User: The target is a DUF433 domain-containing protein from unclassified Cyanobacteriota.

Target sequence: MQPFTRITCDSEFMAGKPCIRHLPITVETIISMMASHYSTAEIRQTYPELEEADFKEVIAYAKWRIQETNPIDIGNKKVEKICESAT

Starting nanobody, numbered sequentially along the chain: QVQLVESGGGLVQAGGSLRLSCAASESISSLDMMGWFRQAPGPEREFVATIDMSSGSTYYRNSVKGRFTISRDNAKNTVYLQMNNMKPEDTAVYYCAAIRKDPKFPFLLPIYWGQGTQVTVSS

Modelled complex:
């Protein structure tokens, strides 16, 4: 099962970058705003389309990507990457 | 801010054609991307077609490839969606969207939306 239902990776959209629900809002942008100390309320001023559940999935996705470079095998089941870039 | 006004929506019979227009309040050559999204009865807008304003590259969701064409006219500050061989599943409110890099925070790509135009395809 795919663990992320709100993150879209489509080679025909935004150069295949992970996006929020096929909106032209990349996960990278949201992470960059959080890293610059923007609150979710402040981010929603720029992107009013975003929902609370989107931020939860962005955080979970970023955490999962970090663990991928040093994977932790939980319950003998591996989570397949949602967005495998061909570029 | 960028203002977008859609036109050309309406009722069409299956197999028919419509052309949507999206007029922008500023030069479209200064934008990073423009595109069309649609929202049928259901929770989410779905991507239909985009055009990269710097390269001119166009992108389409698979279900509309070969039937829909996005194009632009820089002189009129307008982007078009030509919709041919329309199907009932194309019924939706169609929204024009534009992205312009935020001059204060260049990593930001705010989205500007039009108000939408209803397209209905009857069987």
């Amino acid at each position: 099962m795919q663990p992320f239902t709100r993150i879209t990776c489509d080679s025909e959209f935004m150069a295949g970058k992970p996006c929020i629900r096929h909106l032209p809002i990349t996960v990278e942008t949201i992470i960059s705003m959080m890293a610059s100390h923007y609150s979710t309320a402040e981010i929603r001023q720029t992107y009013p389309e975003l929902e609370e559940a989107d931020f939860k999935e962005v955080i979970a996705y970023a955490k999962w990507r970090i663990q991928e470079t040093n994977p932790i095998d939980i319950g003998n089941k591996k989570v397949e990457k949602i967005c495998e870039s061909a570029t | 801010q960028v203002q977008l006004v859609e036109s050309g929506g309406g009722l069409v019979q299956a197999g028919g054609s419509l052309r949507l227009s999206c007029a922008a309040s500023e030069s479209i050559s200064s934008l990073d991307m423009m595109g069309w999204f649609r929202q049928a009865p259901g929770p989410e807008r779905e991507f239909v077609a985009t055009i990269d304003m710097s390269s001119g590259s166009t992108y389409y969701r698979n279900s509309v490839k070969g039937r829909f064409t996005i194009s632009r006219d820089n002189a009129k500050n307008t982007v078009y969606l030509q919709m041919n061989n329309m199907k009932p599943e194309d019924t939706a409110v169609y929204y024009c969207a534009a992205i312009r890099k935020d001059p204060k925070f260049p990593f930001l790509l705010p989205i500007y939306w039009g108000q939408g135009t209803q397209v209905t395809v009857s069987s």

Advisor: All the structures and binding outcomes discussed here are computed predictions, not measurements.

User: What happens when the binder's Ile111 is changed to Asp?

Advisor: Ile111 to Asp ranks worse than the starting design, which remains the running best. Neither is placed reliably on the target, so contacts cannot explain the cost of putting a negative charge at this hydrophobic CDR3 position.

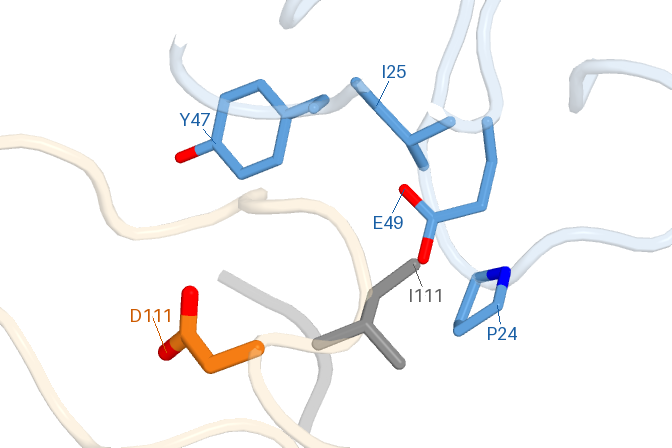
Ile111 to Asp, with the old side chain in gray, the new one in orange, and target Pro24, Ile25, Tyr47 and Glu49 in blue. Each close-up shows one of several predicted models, with close polar atoms joined by dashes; the description keeps to bonds found in a majority of the models.

User: What about Tyr59 to Phe, in CDR2?

Advisor: This mutant ranks lower than the start and is dropped. It keeps the aromatic ring and loses the hydroxyl, but the binding mode is still too uncertain to tie that loss to a contact.

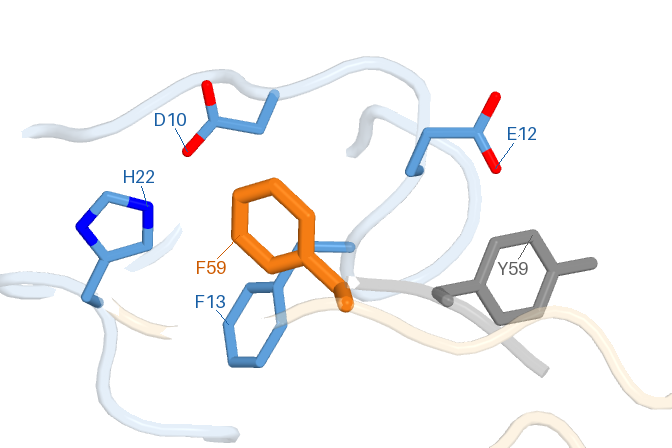
Tyr59 to Phe, with target Asp10, Glu12, Phe13 and His22.

User: And Pro110 to Ile together with Ile111 to Val?

Advisor: The pair comes out behind the start in the prediction. It removes proline's backbone constraint in CDR3 and shortens the next side chain. There is no dependable model of either complex, and the two effects cannot be separated.

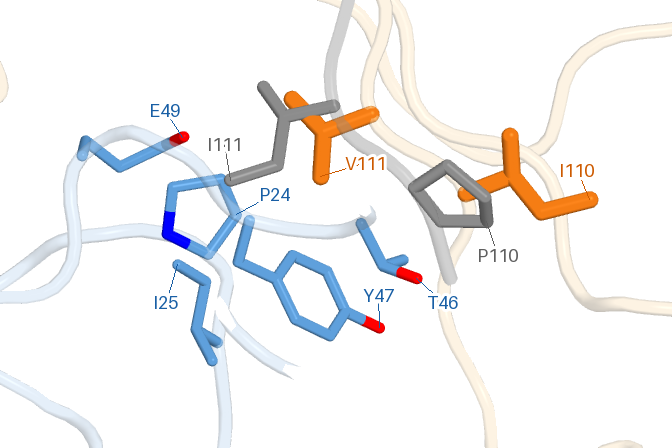
Pro110 to Ile and Ile111 to Val, with target Pro24, Ile25, Thr46, Tyr47 and Glu49.

User: How does Pro110 to Arg do?

Advisor: Pro110 to Arg ranks better and becomes the running best. The nanobody now takes up a defined position on the target, although Arg110 itself only grazes target Thr46. So light a contact suggests an indirect benefit, perhaps a change in the shapes CDR3 can adopt. Removing proline is no guarantee, however, as the mutant with Ile110 and Val111 shows.

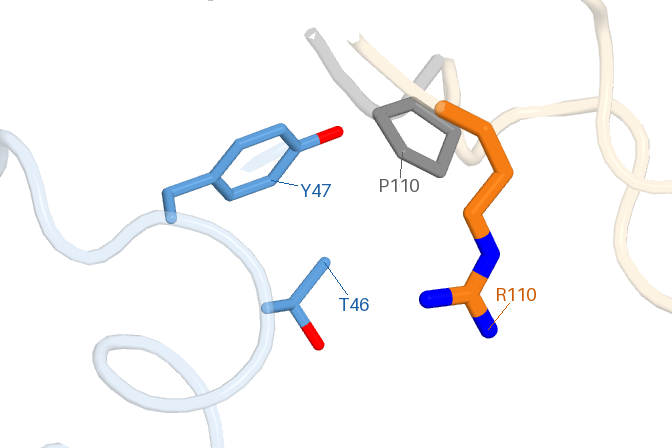
Pro110 to Arg, with target Thr46 and Tyr47.

User: With Arg110 in place, what do Thr50 to Ile and Phe107 to Met do together?

Advisor: They rank far worse, and neither is kept. In the running best, Thr50 in CDR2 rests against target Phe13, while Phe107 in CDR3 lies against target Ser32 and makes a backbone hydrogen bond to target Thr29. The mutant has no clear binding mode, and either substitution could be responsible.

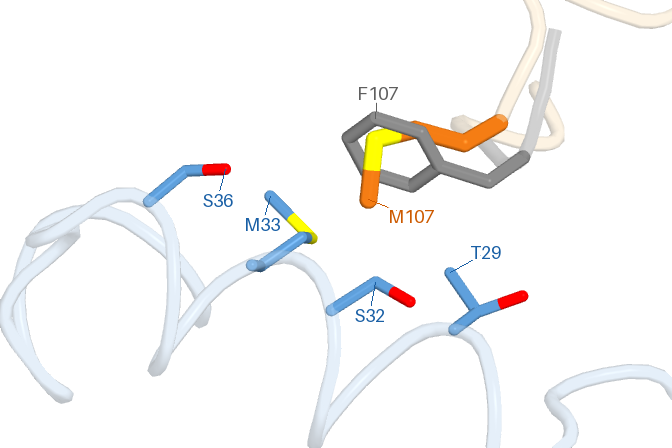
Phe107 to Met, with target Thr29, Ser32, Met33 and Ser36.

User: What does Ile111 to Phe do?

Advisor: It is expected to reduce affinity sharply. The binder's Ile111 nestles against target Pro24, Ile25 and Tyr47, whereas with Phe the whole placement becomes uncertain. Both residues are hydrophobic, so this patch probably selects for shape too, suiting a compact branched chain more than a broad ring.

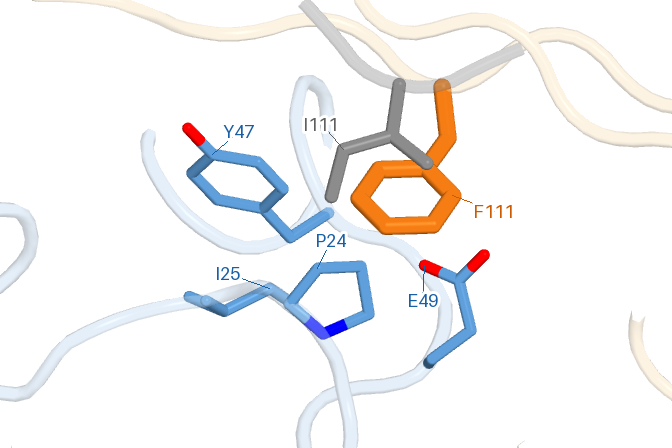
Ile111 to Phe, with target Pro24, Ile25, Tyr47 and Glu49.

User: And Leu31 to Phe, in CDR1?

Advisor: The mutant ranks about level with the running best, so Leu31 stays. Neither side chain makes lasting contact with the target, which may be why the extra bulk matters so little.

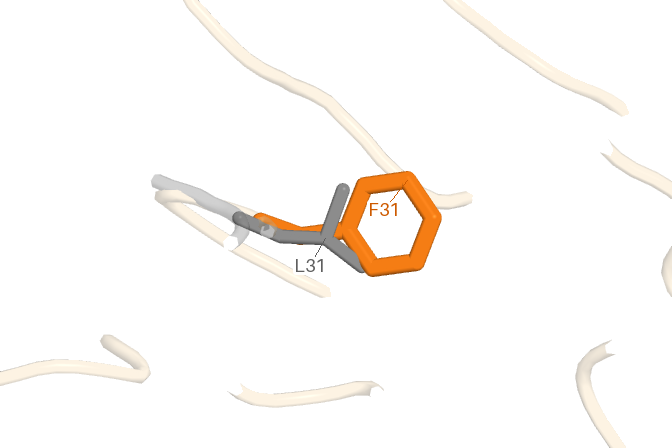
Leu31 to Phe, with no target residue near enough to be drawn.

User: How does Tyr59 to Phe fare now that the binder carries Arg110?

Advisor: It ranks lower here too. Tyr59 only brushes target Glu12, yet the Phe mutant cannot be placed with confidence. The hydroxyl may suit the polar surroundings or support the binder's own structure, but the contacts do not settle this.

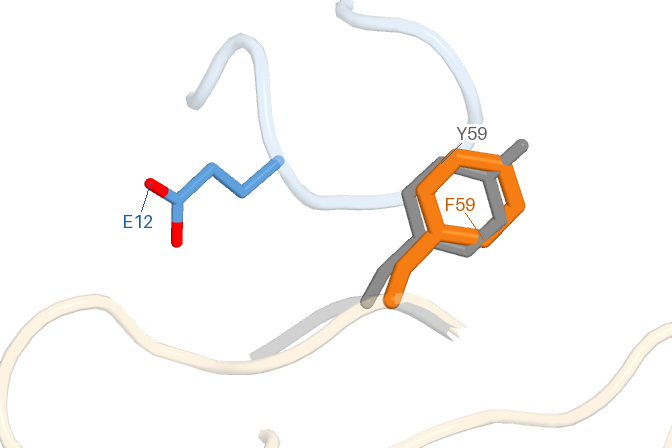
Tyr59 to Phe, with target Glu12.

User: What about Tyr59 to Glu?

Advisor: Tyr59 to Glu comes out far behind in the prediction. The light touch on target Glu12 gives way to a poorly defined complex. Repulsion between two glutamates could contribute, but charge cannot explain the Phe result, so losing tyrosine itself probably matters.

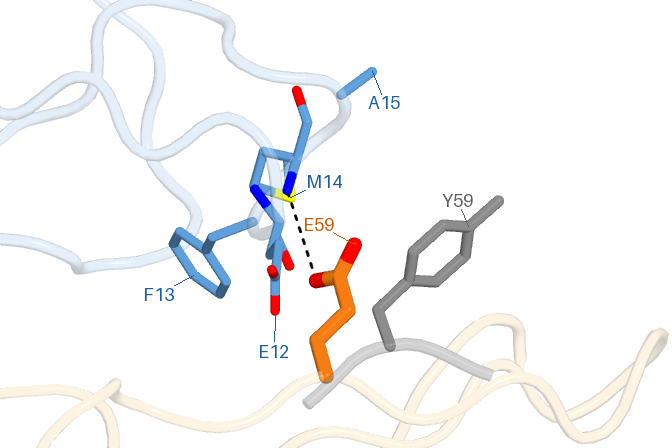
Tyr59 to Glu, with target Glu12, Phe13, Met14 and Ala15.

User: How does Phe105 to Asn compare?

Advisor: It ranks worse than the running best. Phe105, in CDR3, just reaches target Tyr38, while the smaller, polar Asn holds no consistent contact. Elsewhere, the binder's Glu46 loses its packing against target His22. A longer, nonpolar side chain may be a better partner for the tyrosine ring.

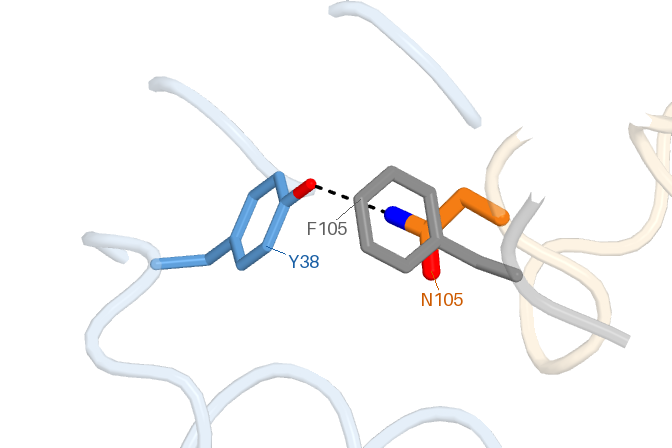
Phe105 to Asn, with target Tyr38.

User: And Tyr59 to Met?

Advisor: This substitution is expected to reduce affinity greatly, so Tyr59 stays. Where tyrosine skims target Glu12, Met leaves the binder without a reliable placement. Met is uncharged, so a large loss here does not require repulsion. Since Phe costs less than Glu or Met, both the ring and the hydroxyl seem to contribute.

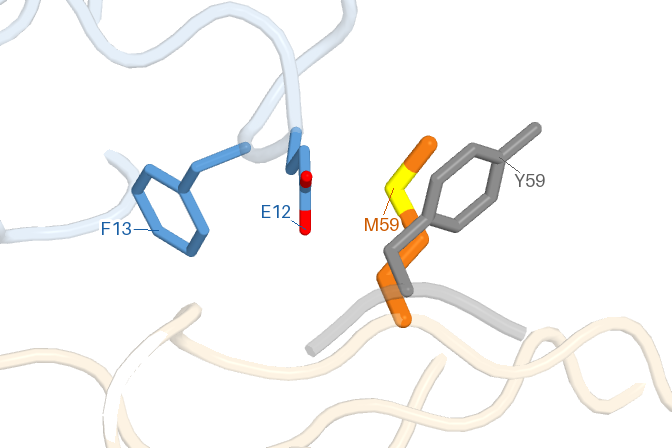
Tyr59 to Met, with target Glu12 and Phe13.

User: What happens with Asp102 to Pro, in CDR3?

Advisor: The mutant ranks lower and is set aside. Asp102 has no persistent partner on the target, yet with Pro the binding mode becomes unclear. Direct contacts do not explain this, though proline may restrict the loop to a less suitable shape.

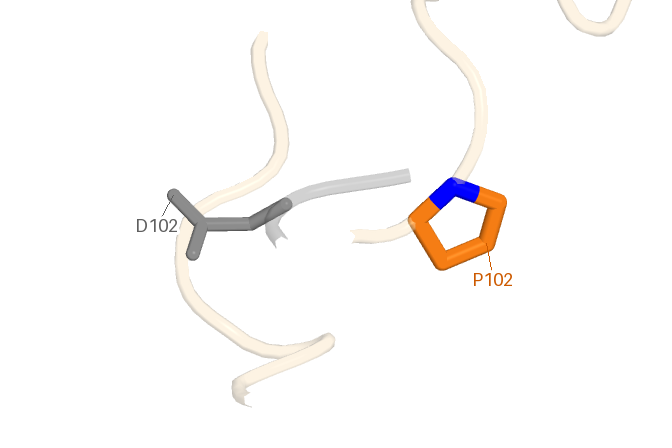
Asp102 to Pro, overlaid on the earlier design's pose, with no target residue near enough to be drawn.

User: What about Arg110 to His?

Advisor: It comes out roughly even in the prediction, and Arg110 is retained. His gives up the faint contact with target Thr46, and the binder's Glu46 and Trp113 lose their packing against target His22 and Leu23, respectively. Those contacts therefore look dispensable, and the earlier gain at position 110 probably does not depend on arginine's charge.

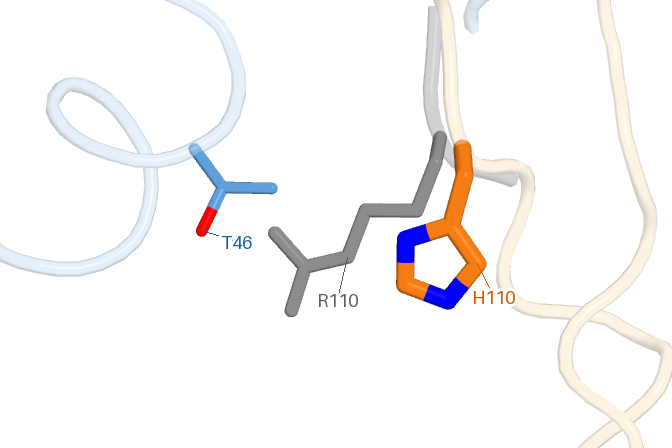
Arg110 to His, with target Thr46.

User: How do Ile99 to Tyr and Phe107 to Thr fare as a pair?

Advisor: Together they rank far lower. In the running best's CDR3, Ile99 sits against target Pro24, and Phe107 meets target Ser32 and Thr29. The mutant has no well-defined position. Tyr might crowd Pro24, or Thr might be too small to replace the ring, but the pair does not isolate either effect.

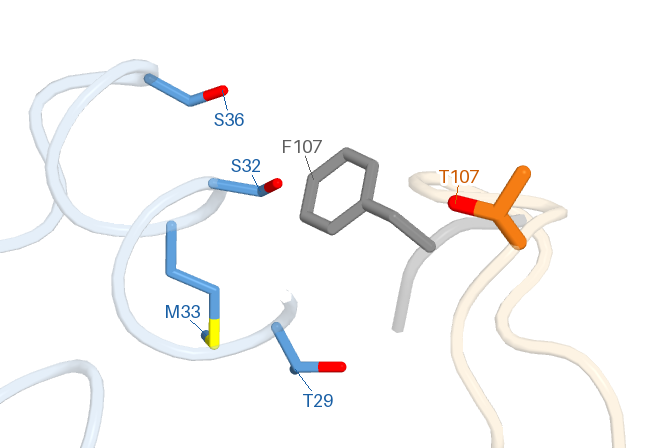
Phe107 to Thr, overlaid on the earlier design's pose, with target Thr29, Ser32, Met33 and Ser36.

User: And Thr50 to Ile by itself?

Advisor: Alone, it ranks worse and is not kept. Thr50 lies against target Phe13, and with the larger Ile the placement becomes doubtful, perhaps through crowding or loss of the hydroxyl. The drop is larger when Phe107 to Met accompanies it, which suggests that replacing Phe107 does additional harm.

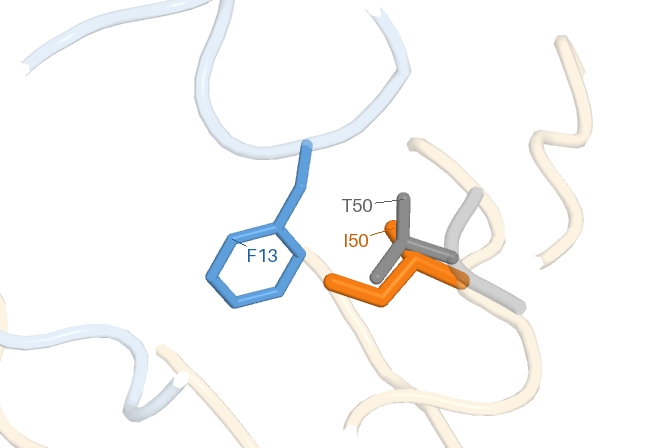
Thr50 to Ile, with target Phe13.

User: What does Leu108 to Ile do?

Advisor: Leu108 to Ile is expected to enhance affinity, and it joins Arg110 in the running best. Both versions of this CDR3 residue press against target Met33, while the binder's Glu46 and Trp113 lose their contacts with target His22 and Leu23. The contacts alone do not explain the gain. Branching closer to the backbone may steady the loop or refine its hydrophobic fit.

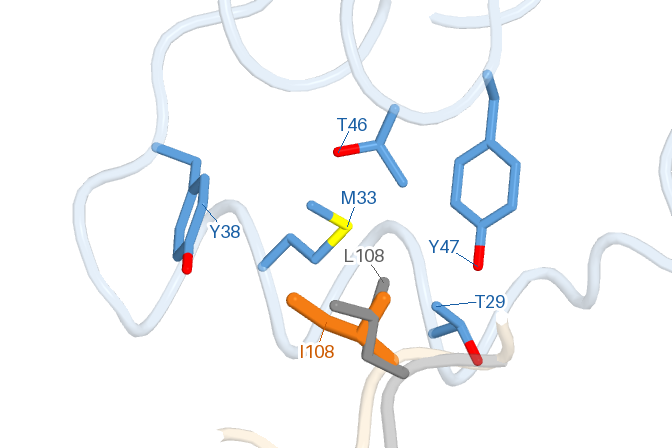
Leu108 to Ile, with target Thr29, Met33, Tyr38, Thr46 and Tyr47.

User: What about Ile99 to Leu with Phe105 to Met?

Advisor: This mutant ranks higher than the running best, and both substitutions are kept. Leu99 preserves the contact with target Pro24 and also reaches target Met14. Met105 settles against target Tyr38, which Phe only grazed. Both plausibly improve nonpolar packing, but neither can be credited alone.

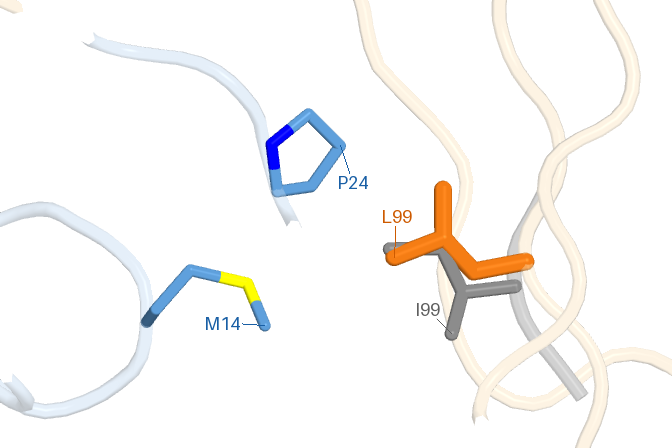
Ile99 to Leu, with target Met14 and Pro24.

User: Which design is best overall?

Advisor: The one combining Ile99 to Leu, Phe105 to Met, Leu108 to Ile and Pro110 to Arg, all in CDR3. It ranks far better than the start, and its interface is predicted with moderate confidence.

Its sequence is: QVQLVESGGGLVQAGGSLRLSCAASESISSLDMMGWFRQAPGPEREFVATIDMSSGSTYYRNSVKGRFTISRDNAKNTVYLQMNNMKPEDTAVYYCAALRKDPKMPFILRIYWGQGTQVTVSS

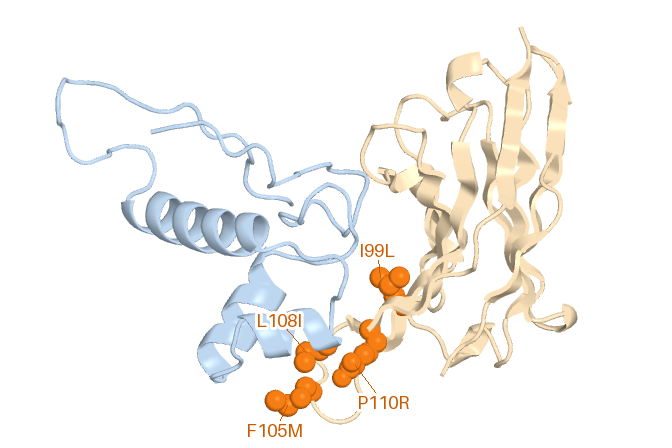
The final complex, with the target in pale blue, the binder in pale orange and the side chains that differ from the start as orange spheres.

User: So what does this target want from a binder?

Advisor: The predictions favor a CDR3 with closely fitted nonpolar side chains. Branched aliphatic residues suit three sites: Leu99 against target Met14 and Pro24, Ile108 against target Met33, and Ile111 against target Pro24, Ile25 and Tyr47. Flexible Met105 meets target Tyr38, and aromatic Phe107 covers target Ser32 and Met33. Backbone hydrogen bonds link Phe107 to target Thr29 and Leu109 to target Tyr47. At position 110, Arg is favored over Pro, and His does about as well.

Outside CDR3, the binder's Phe37, Phe47 and small Thr50 gather around target Phe13, its Met33 meets target Met14, and its Phe37 and Trp113 lie against target Pro24. Trp113 also hydrogen bonds to target Glu49. Salt bridges join Lys65 to target Glu12 and Glu44 to target Arg21, although Glu44 also sits near the like-charged target Glu51. Of these positions, only Thr50 is probed by a substitution.

The predictions also favor keeping Tyr59, despite its slight contact. They disfavor Asp or Phe at 111, Asn at 105, Pro at 102 and Ile at 50. Replacing Phe107 looks risky too, though that evidence comes only from paired substitutions.